Side-chain swaps in a nanobody against a lipocalin-like protein

The starting design is a nanobody (VHH) that sits with all three of its CDR loops against a lipocalin-like domain-containing protein from Hymenobacteraceae. Nothing was measured: every structure and outcome here is a computed prediction.

Target sequence: MKNYPLLLLLFCATLFTTACSKDDEDPAPTKEEMVQNKRWQITGFTVSNILIGTIDYYASLESCQKDNYLEFKPGNVLLANEGATKCDPAAPQQTQGTWKIEGDVMTLSAPGLTAGLPVTELKLTIKELTATTLTADFNESISGLPVTGTVKMTAM

Starting nanobody: EVQLVESGGGLVQPGGSLRLSCAASGFTFSKNSMGWFRQAPGQEREFVAWIYWDGSKTYYSDSAKGRFTISRDNAKNTVYLQMNSLKPEDTGVYFCAKATFLGITPEEYDSWGQGTQVTVSS

This is the structural model for those sequences.
Amino acid sequence: MKNYPLLLLLFCATLFTTACSKDDEDPAPTKEEMVQNKRWQITGFTVSNILIGTIDYYASLESCQKDNYLEFKPGNVLLANEGATKCDPAAPQQTQGTWKIEGDVMTLSAPGLTAGLPVTELKLTIKELTATTLTADFNESISGLPVTGTVKMTAM
Amino acid sequence: EVQLVESGGGLVQPGGSLRLSCAASGFTFSKNSMGWFRQAPGQEREFVAWIYWDGSKTYYSDSAKGRFTISRDNAKNTVYLQMNSLKPEDTGVYFCAKATFLGITPEEYDSWGQGTQVTVSS
């Protein structure tokens, strides 16, 4: 009597055991993976400078600015969206720029992204990044004057 | 369209006072910091005074400090510059300006009024 059922069980058990025991937990996501394919909305913006001290700049934003969001797409494509309301009805609903993360530094560039800041790129040092929260610091020089701050964003 | 219209300039003797006004329209005035600048003939525009959007913070150039007071009325969309103890060196065209961010440098201003002439002369 040939024992094909036992050989199939051993072969199947070996393959099943290998497949089952080899399905380990997924590795922790990279910073790039954690920011991608989400809508990130600004929820805090503190600015400091020696001339004016520390201010809550988020309080000065208009409601049409507060519903804006960023999307980080594969291939370092950054989408900046005006959200549900536009501050300028003639502005495009969405513009495209670039993003990258190198260590803890996120570099963003998009048309209008730095509106209100006289810089062409925004460099952010990531302090906290979770599935739903991003806290980052910036330190810029505007006409030789240091301006520092903290931006908080929340995934929608 | 953003519009800024200065008024209240004129001829005054040294030691005199003037109050400048700037009427604003075409943007949410109560959410924007504002500045005053001045320009003498043949000179670059120079910073005079700055006020935060809610009026809680002000900053002055060294030449204005102690003599000039910036204020705002968000209900009237108007920013003011009270100028006391005026000197011949204060002569120039005074411009109201809207900041795009903080307004701590001239590069942060994207809209300017036509200016109002202040002449301090005996």

Numbering is sequential along each chain, and target residues are always marked as such. In CDR3, Phe101, Leu102 and Ile104 cover a hydrophobic patch that includes target Val47, Ile52, Ile55, Tyr57, Leu117 and Leu145. CDR2 lies along target Leu51 to Ser60, while CDR1 meets target Ala59, Ser60 and Glu62. Each trial modifies the reference, meaning the best design so far, and is compared with it.

Q: Lys31 hydrogen-bonds to the backbone of target Ala59 and touches target Ser60 and Glu62, while Thr100 rests on target Gly116. What follows from swapping Lys31 to His and Thr100 to Tyr?

A: Predicted affinity is higher, and this design becomes the reference. His31 bonds to the backbone of target Ser60 and stays against target Glu62, and Tyr100 keeps the contact with target Gly116. Histidine may suit the end of this short target helix, though either swap could be responsible.

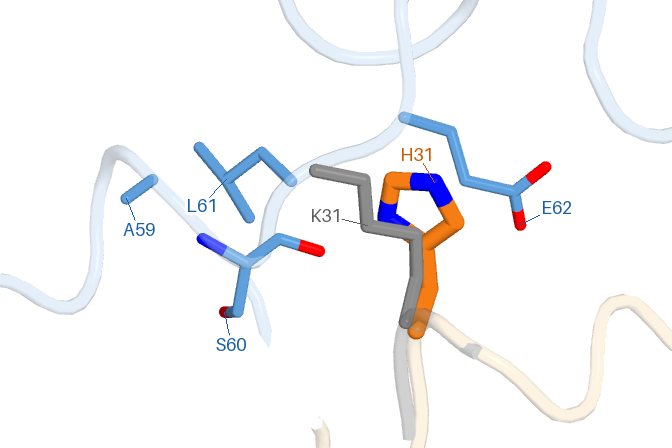
Lys31 to His near target Ser60 and Glu62, with the old side chain gray, the new one orange and target residues blue. These views use one predicted model apiece and draw its polar contacts as dashes; some don't hold up in repeat predictions, and the text doesn't count them.

Q: Tyr52 lies against target Ile55, and Glu108 against target Ile142. How does the design fare with Tyr52 to Arg and Glu108 to Leu?

A: There is a large predicted loss. The nanobody cannot be placed reliably, so its new contacts are unknown. A charged arginine is probably a poor substitute for a ring lying on a hydrophobic side chain.

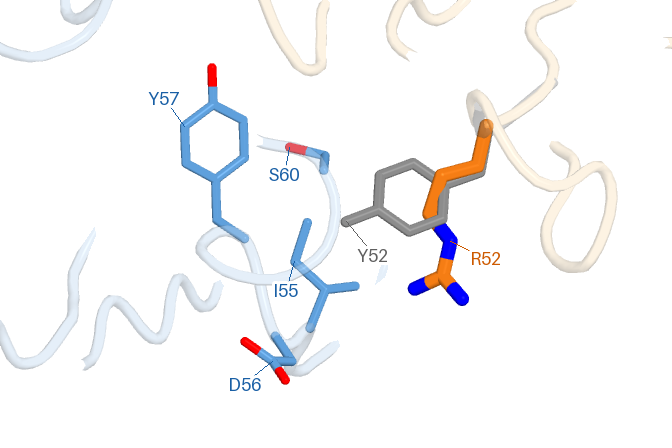
Tyr52 to Arg near target Ile55 and Asp56, with the variant overlaid on the reference pose.

Q: Tyr52 touches target Ile55; Leu102 meets target Val47, Ile52 and Tyr57; and Thr105 meets target Ile142, Ser143 and Leu145. What do Tyr52 to Phe, Leu102 to Val and Thr105 to Ser do?

A: They are predicted to diminish binding greatly. The nanobody shifts, with Phe52 on target Ile55 and Tyr57, Val102 on target Asn49 and Ile52, and Ser105 without a stable partner. Each swap trims a side chain, and together they may loosen the fit.

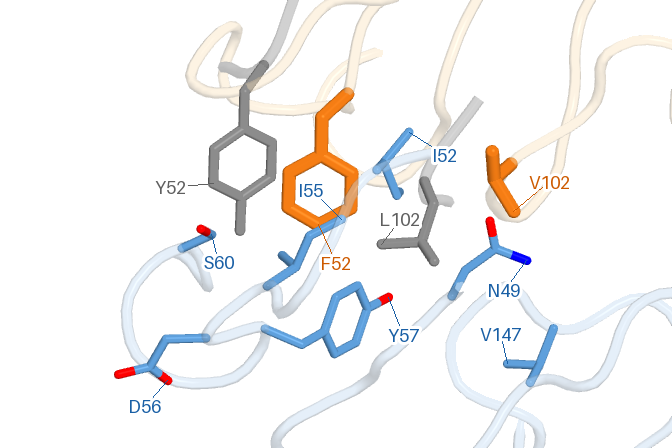
Leu102 to Val and Tyr52 to Phe near target Asn49, Ile52, Ile55 and Tyr57.

Q: His31 bonds to the backbone of target Ser60, Tyr100 touches target Gly116, and Leu102 meets target Val47, Ile52 and Tyr57. What about His31 to Lys, Tyr100 to Ile and Leu102 to Phe?

A: Predicted affinity is much lower. In a shifted pose, Lys31 only grazes the target, Ile100 stays on target Gly116, and Phe102 lies on target Leu51 and Ile52. The ring may not fit where leucine sat.

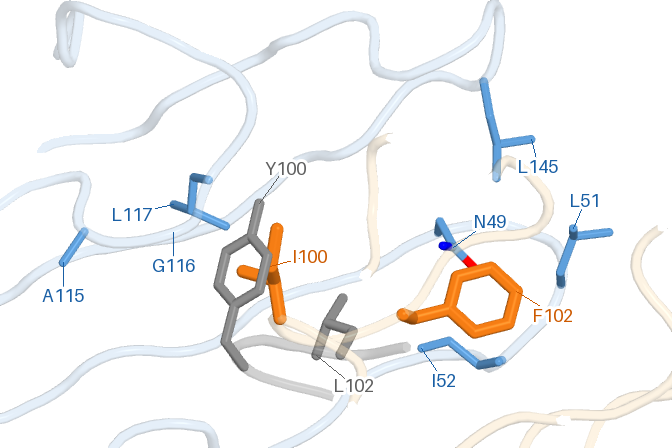
Leu102 to Phe and Tyr100 to Ile near target Leu51, Ile52 and Gly116.

Q: With Tyr100 on target Gly116 and Leu102 among target Val47, Ile52 and Tyr57, what comes of Tyr100 to Leu and Leu102 to Trp?

A: The pair is predicted to be very harmful. Leu100 still touches target Gly116, and Trp102 meets target Asn49, Ile52 and Ile55, but Ile104 loses target Asn49 and Ile52. The bulky indole seems to displace its neighbor.

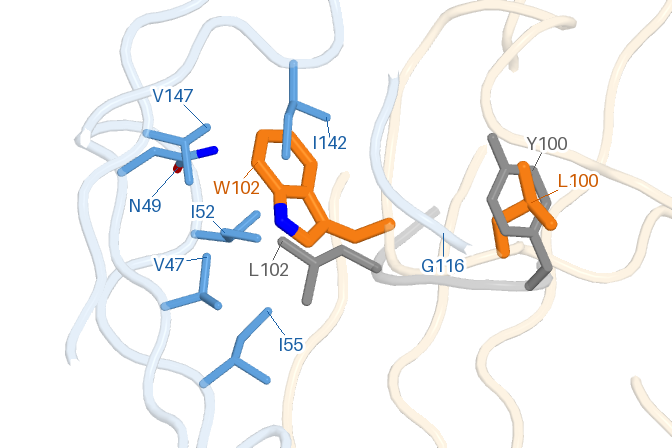
Leu102 to Trp and Tyr100 to Leu near target Asn49, Ile52, Ile55 and Gly116.

Q: Trp53 covers target Ala59 and Ser60, Tyr100 touches target Gly116, and Phe101 meets target Tyr57, Gly116, Leu117 and Ile142. What is the effect of Trp53 to Phe, Tyr100 to Arg and Phe101 to Leu?

A: The result is a predicted gain, and all three swaps join His31 in the reference. Phe53 keeps the tryptophan's partners. Arg100 stays on target Gly116, and its backbone hydrogen-bonds to target Tyr57. Leu101 settles among target Val47, Tyr57, Ala115 and Leu117, while the binder's Lys57 gains a bond to the backbone of target Thr54. The smaller leucine may let CDR3 seat better, but no swap can be credited alone.

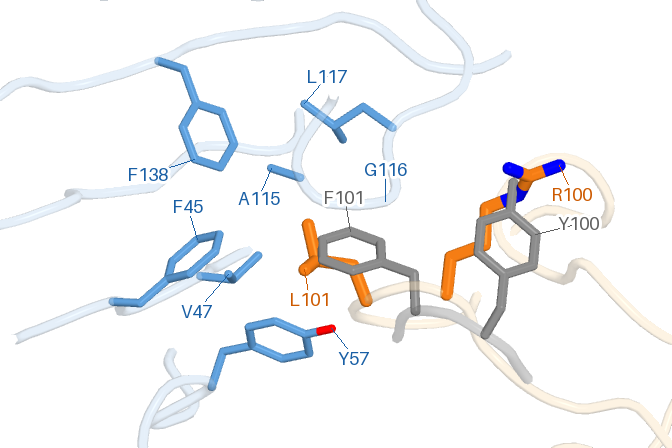
Phe101 to Leu and Tyr100 to Arg near target Val47, Tyr57, Gly116 and Leu117.

Q: Arg100 contacts target Tyr57 and Gly116; Leu101 meets target Val47, Tyr57, Ala115 and Leu117; and Gly103 brushes target Ile52. What happens with Arg100 to Ser, Leu101 to Asn and Gly103 to His?

A: Predicted affinity is far lower, and no dependable pose emerges. A likely cost is placing asparagine's polar amide in a largely hydrophobic site. The loop may also need glycine's flexibility.

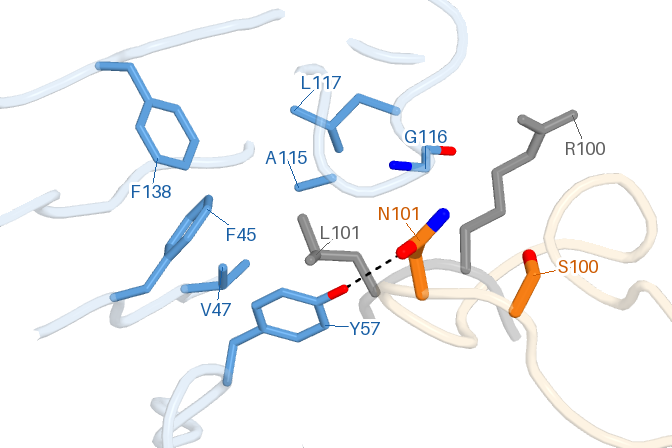
Leu101 to Asn and Arg100 to Ser near target Val47, Tyr57, Gly116 and Leu117.

Q: Leu102 now touches target Val47, Ser48, Asn49, Ile52 and Ile55, and Glu108 touches target Ile142. How do Leu102 to Phe and Glu108 to Gly compare?

A: They bring a predicted loss. Phe102 lies on target Asn49, Leu51 and Ile52, Gly108 makes no lasting contact, and the bonds from Arg100 to target Tyr57 and from Lys57 to target Thr54 disappear. The ring may be nudging the loops out of place.

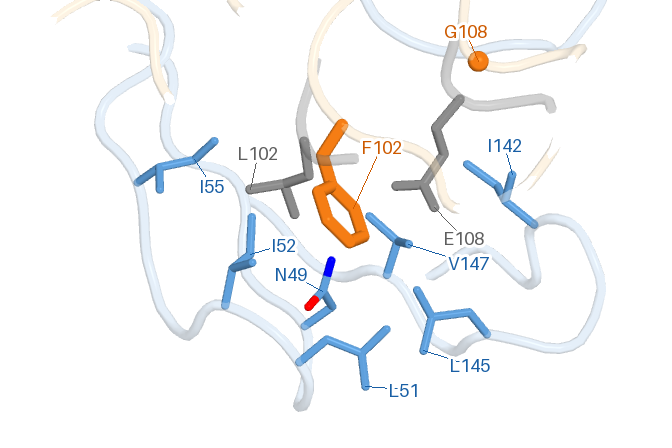
Leu102 to Phe and Glu108 to Gly near target Asn49, Leu51, Ile52 and Ile142.

Q: His31 contacts target Ser60 and Glu62, Leu101 sits by target Tyr57 and Leu117, and Leu102 by target Val47, Ile52 and Ile55. What results from His31 to Lys, Leu101 to Phe and Leu102 to Phe?

A: This set is predicted to diminish binding sharply. Lys31 bonds to the backbone of target Ala59, Phe101 meets target Val47, Ile55, Tyr57 and Leu117, and Phe102 moves to target Leu51 and Ile52. Arg100 loses its bond to target Tyr57, suggesting that adjacent rings crowd the loop.

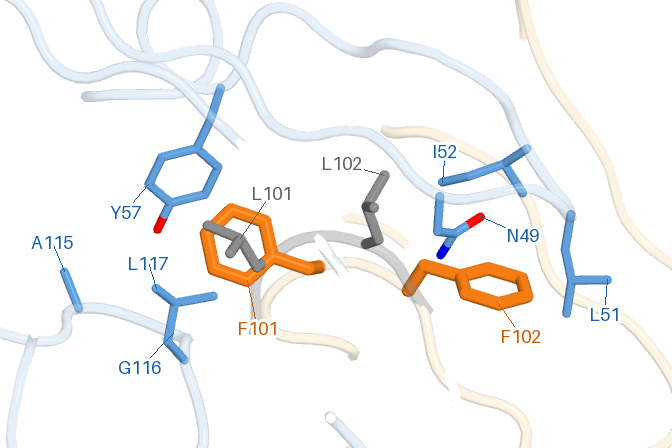
Leu101 to Phe and Leu102 to Phe near target Leu51, Ile52, Tyr57 and Leu117.

Q: Tyr52 rests on target Ile55 and bonds to the backbone of target Asp56, while Tyr59 covers target Leu51 and Ile52. What do Tyr52 to Gly and Tyr59 to Trp do?

A: A large predicted loss follows, with the nanobody's position left uncertain. Glycine can supply neither the tyrosine's packing nor its hydroxyl, and a bigger ring at 59 apparently does not compensate.

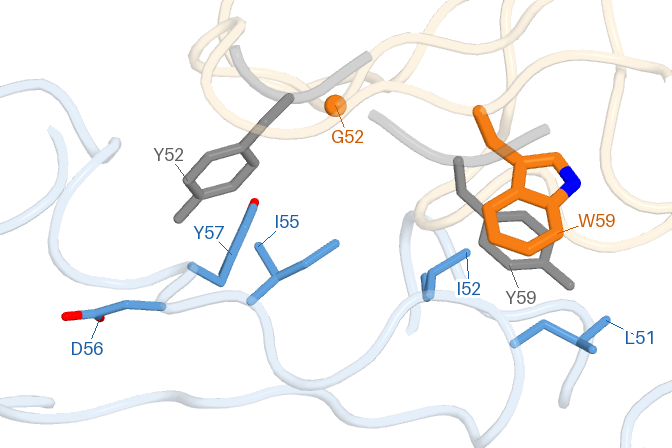
Tyr59 to Trp and Tyr52 to Gly near target Leu51, Ile52, Ile55 and Asp56.

Q: Trp50 and, faintly, Gly103 touch target Ile52, and Ile104 meets target Leu51, Ile52 and Leu145. What about Trp50 to Leu, Gly103 to Tyr and Ile104 to His?

A: The combination is predicted to be very harmful and yields no trustworthy pose. All three positions border target Ile52, so altering their size and polarity probably disrupts the packing around it.

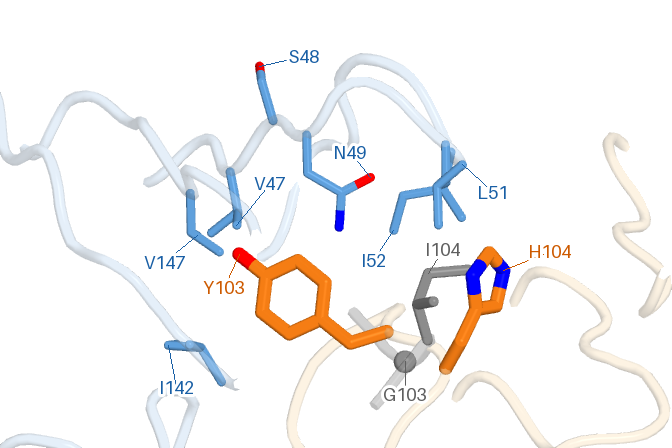
Ile104 to His and Gly103 to Tyr near target Asn49, Leu51 and Ile52.

Q: Tyr52 contacts target Ile55 and Asp56, and Phe53 covers target Ala59 and Ser60. How does the design respond to Tyr52 to Arg and Phe53 to Gln?

A: Predicted affinity is much lower, and the interface cannot be modelled with confidence. Flexible polar side chains presumably fail to replace the flat surfaces of the rings.

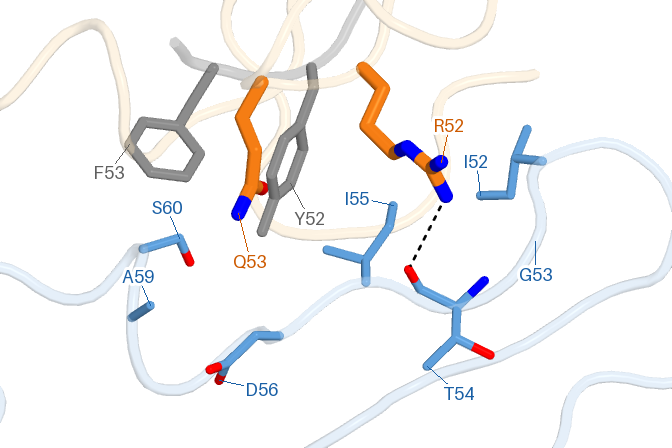
Tyr52 to Arg and Phe53 to Gln near target Ile55, Asp56, Ala59 and Ser60.

Q: Phe53 lies on target Ala59 and Ser60, Ile104 meets target Leu51, Ile52 and Leu145, and Glu107 hydrogen-bonds to target Ser143. What follows from Phe53 to Arg, Ile104 to Asn and Glu107 to Leu?

A: The predicted loss is large, with no reliable placement. The chemistry looks mismatched both ways: polar groups replace hydrophobic packing, and leucine cannot form the glutamate's hydrogen bond.

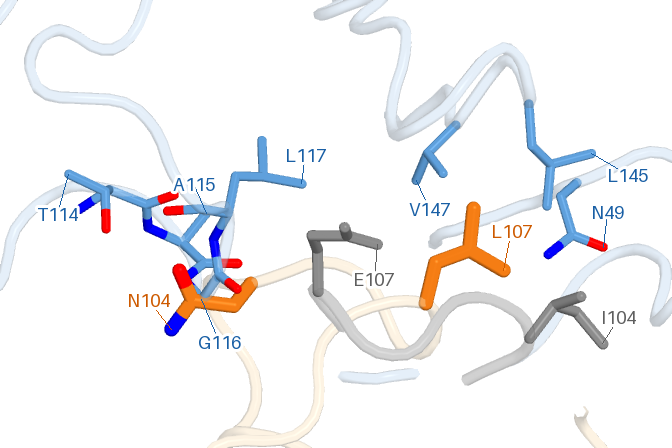
Ile104 to Asn and Glu107 to Leu near target Asn49, Gly116 and Leu145, with the variant overlaid on the reference pose.

Q: His31 contacts target Ser60 and Glu62, Arg100 contacts target Tyr57 and Gly116, and Leu102 sits by target Val47, Ile52 and Ile55. What happens with His31 to Lys, Arg100 to Ile and Leu102 to Phe?

A: They are predicted to diminish binding greatly. Lys31 bonds to the backbone of target Leu61 but comes close to target Lys66, which may repel it. Ile100 touches target Gly116 without the bond to target Tyr57. Phe102 lies on target Asn49, Leu51 and Ile52, again missing target Val47.

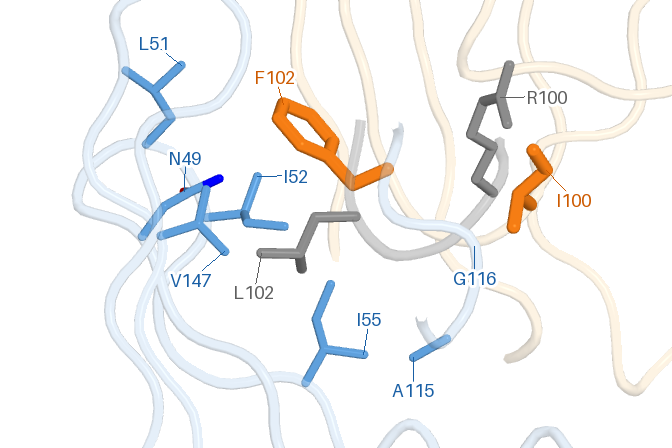
Leu102 to Phe and Arg100 to Ile near target Asn49, Leu51, Ile52 and Gly116.

Q: Leu101 and Leu102 share target Val47 and reach target Leu117 and Ile55, respectively. What is the effect of Leu101 to Ile and Leu102 to Asp?

A: Predicted affinity is far lower, and the pose is unresolved. Burying a carboxylate among hydrophobic side chains is the likeliest problem, although isoleucine's different branching may contribute.

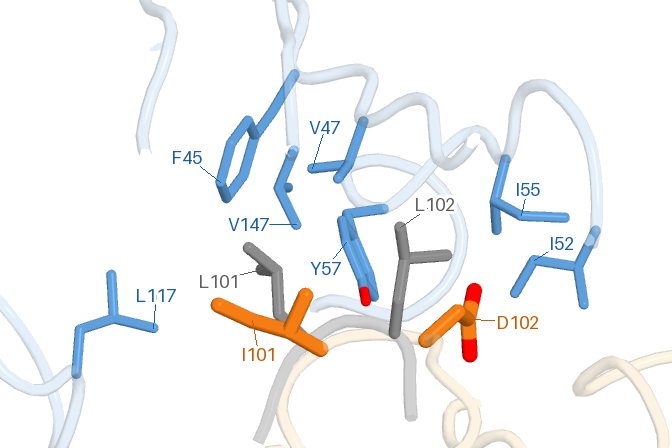
Leu101 to Ile and Leu102 to Asp near target Val47, Ile55, Tyr57 and Leu117.

Q: Arg100 contacts target Tyr57 and Gly116, and Leu102 touches target Val47, Ser48, Asn49, Ile52 and Ile55. What comes of Arg100 to Tyr and Leu102 to Val?

A: This is a large predicted loss. Tyr100 lies on target Ala115 and Gly116, and Val102 keeps only target Ile55, suggesting that valine is too short. In CDR1, Thr28 lets go of target Glu62, which bonds to His31 instead.

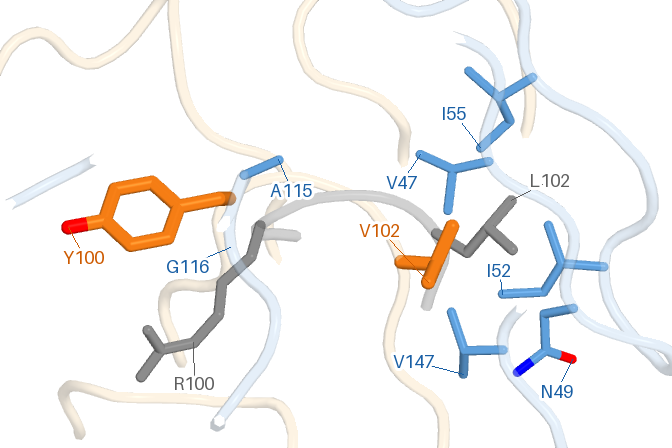
Leu102 to Val and Arg100 to Tyr near target Ile55, Ala115 and Gly116.

The best design is the reference from the sixth trial, which differs from the start by Lys31 to His, Trp53 to Phe, Thr100 to Arg and Phe101 to Leu. Its predicted affinity is much higher than the starting design's, and its interface is modelled with moderate confidence.

Final nanobody: EVQLVESGGGLVQPGGSLRLSCAASGFTFSHNSMGWFRQAPGQEREFVAWIYFDGSKTYYSDSAKGRFTISRDNAKNTVYLQMNSLKPEDTGVYFCAKARLLGITPEEYDSWGQGTQVTVSS

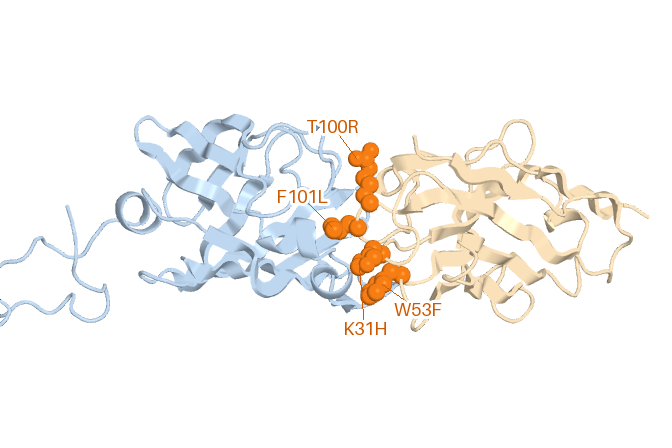
The final complex, with the target pale blue, the binder pale orange and side chains that differ from the start as orange spheres.

Because swaps always come in groups, preferences at single positions are inferences. The predictions favor medium-sized aliphatic side chains on the target's hydrophobic patch: Leu101, Leu102 and Ile104, with Gly103 in between. Every trial replacing Leu102, whether with Val, Phe, Trp or Asp, gives a predicted loss.

In CDR2, the predictions favor aromatic rings at 50, 52, 53 and 59, notably Tyr52, which both covers target Ile55 and bonds to the backbone of target Asp56. Around this core they favor hydrogen bonds from Thr28, His31, Lys57, Glu107 and the backbone of Arg100. They argue against polar or charged side chains at 101, 102 and 104, against losing the rings at 52 and 53, and against anything shorter or bulkier than leucine at 102.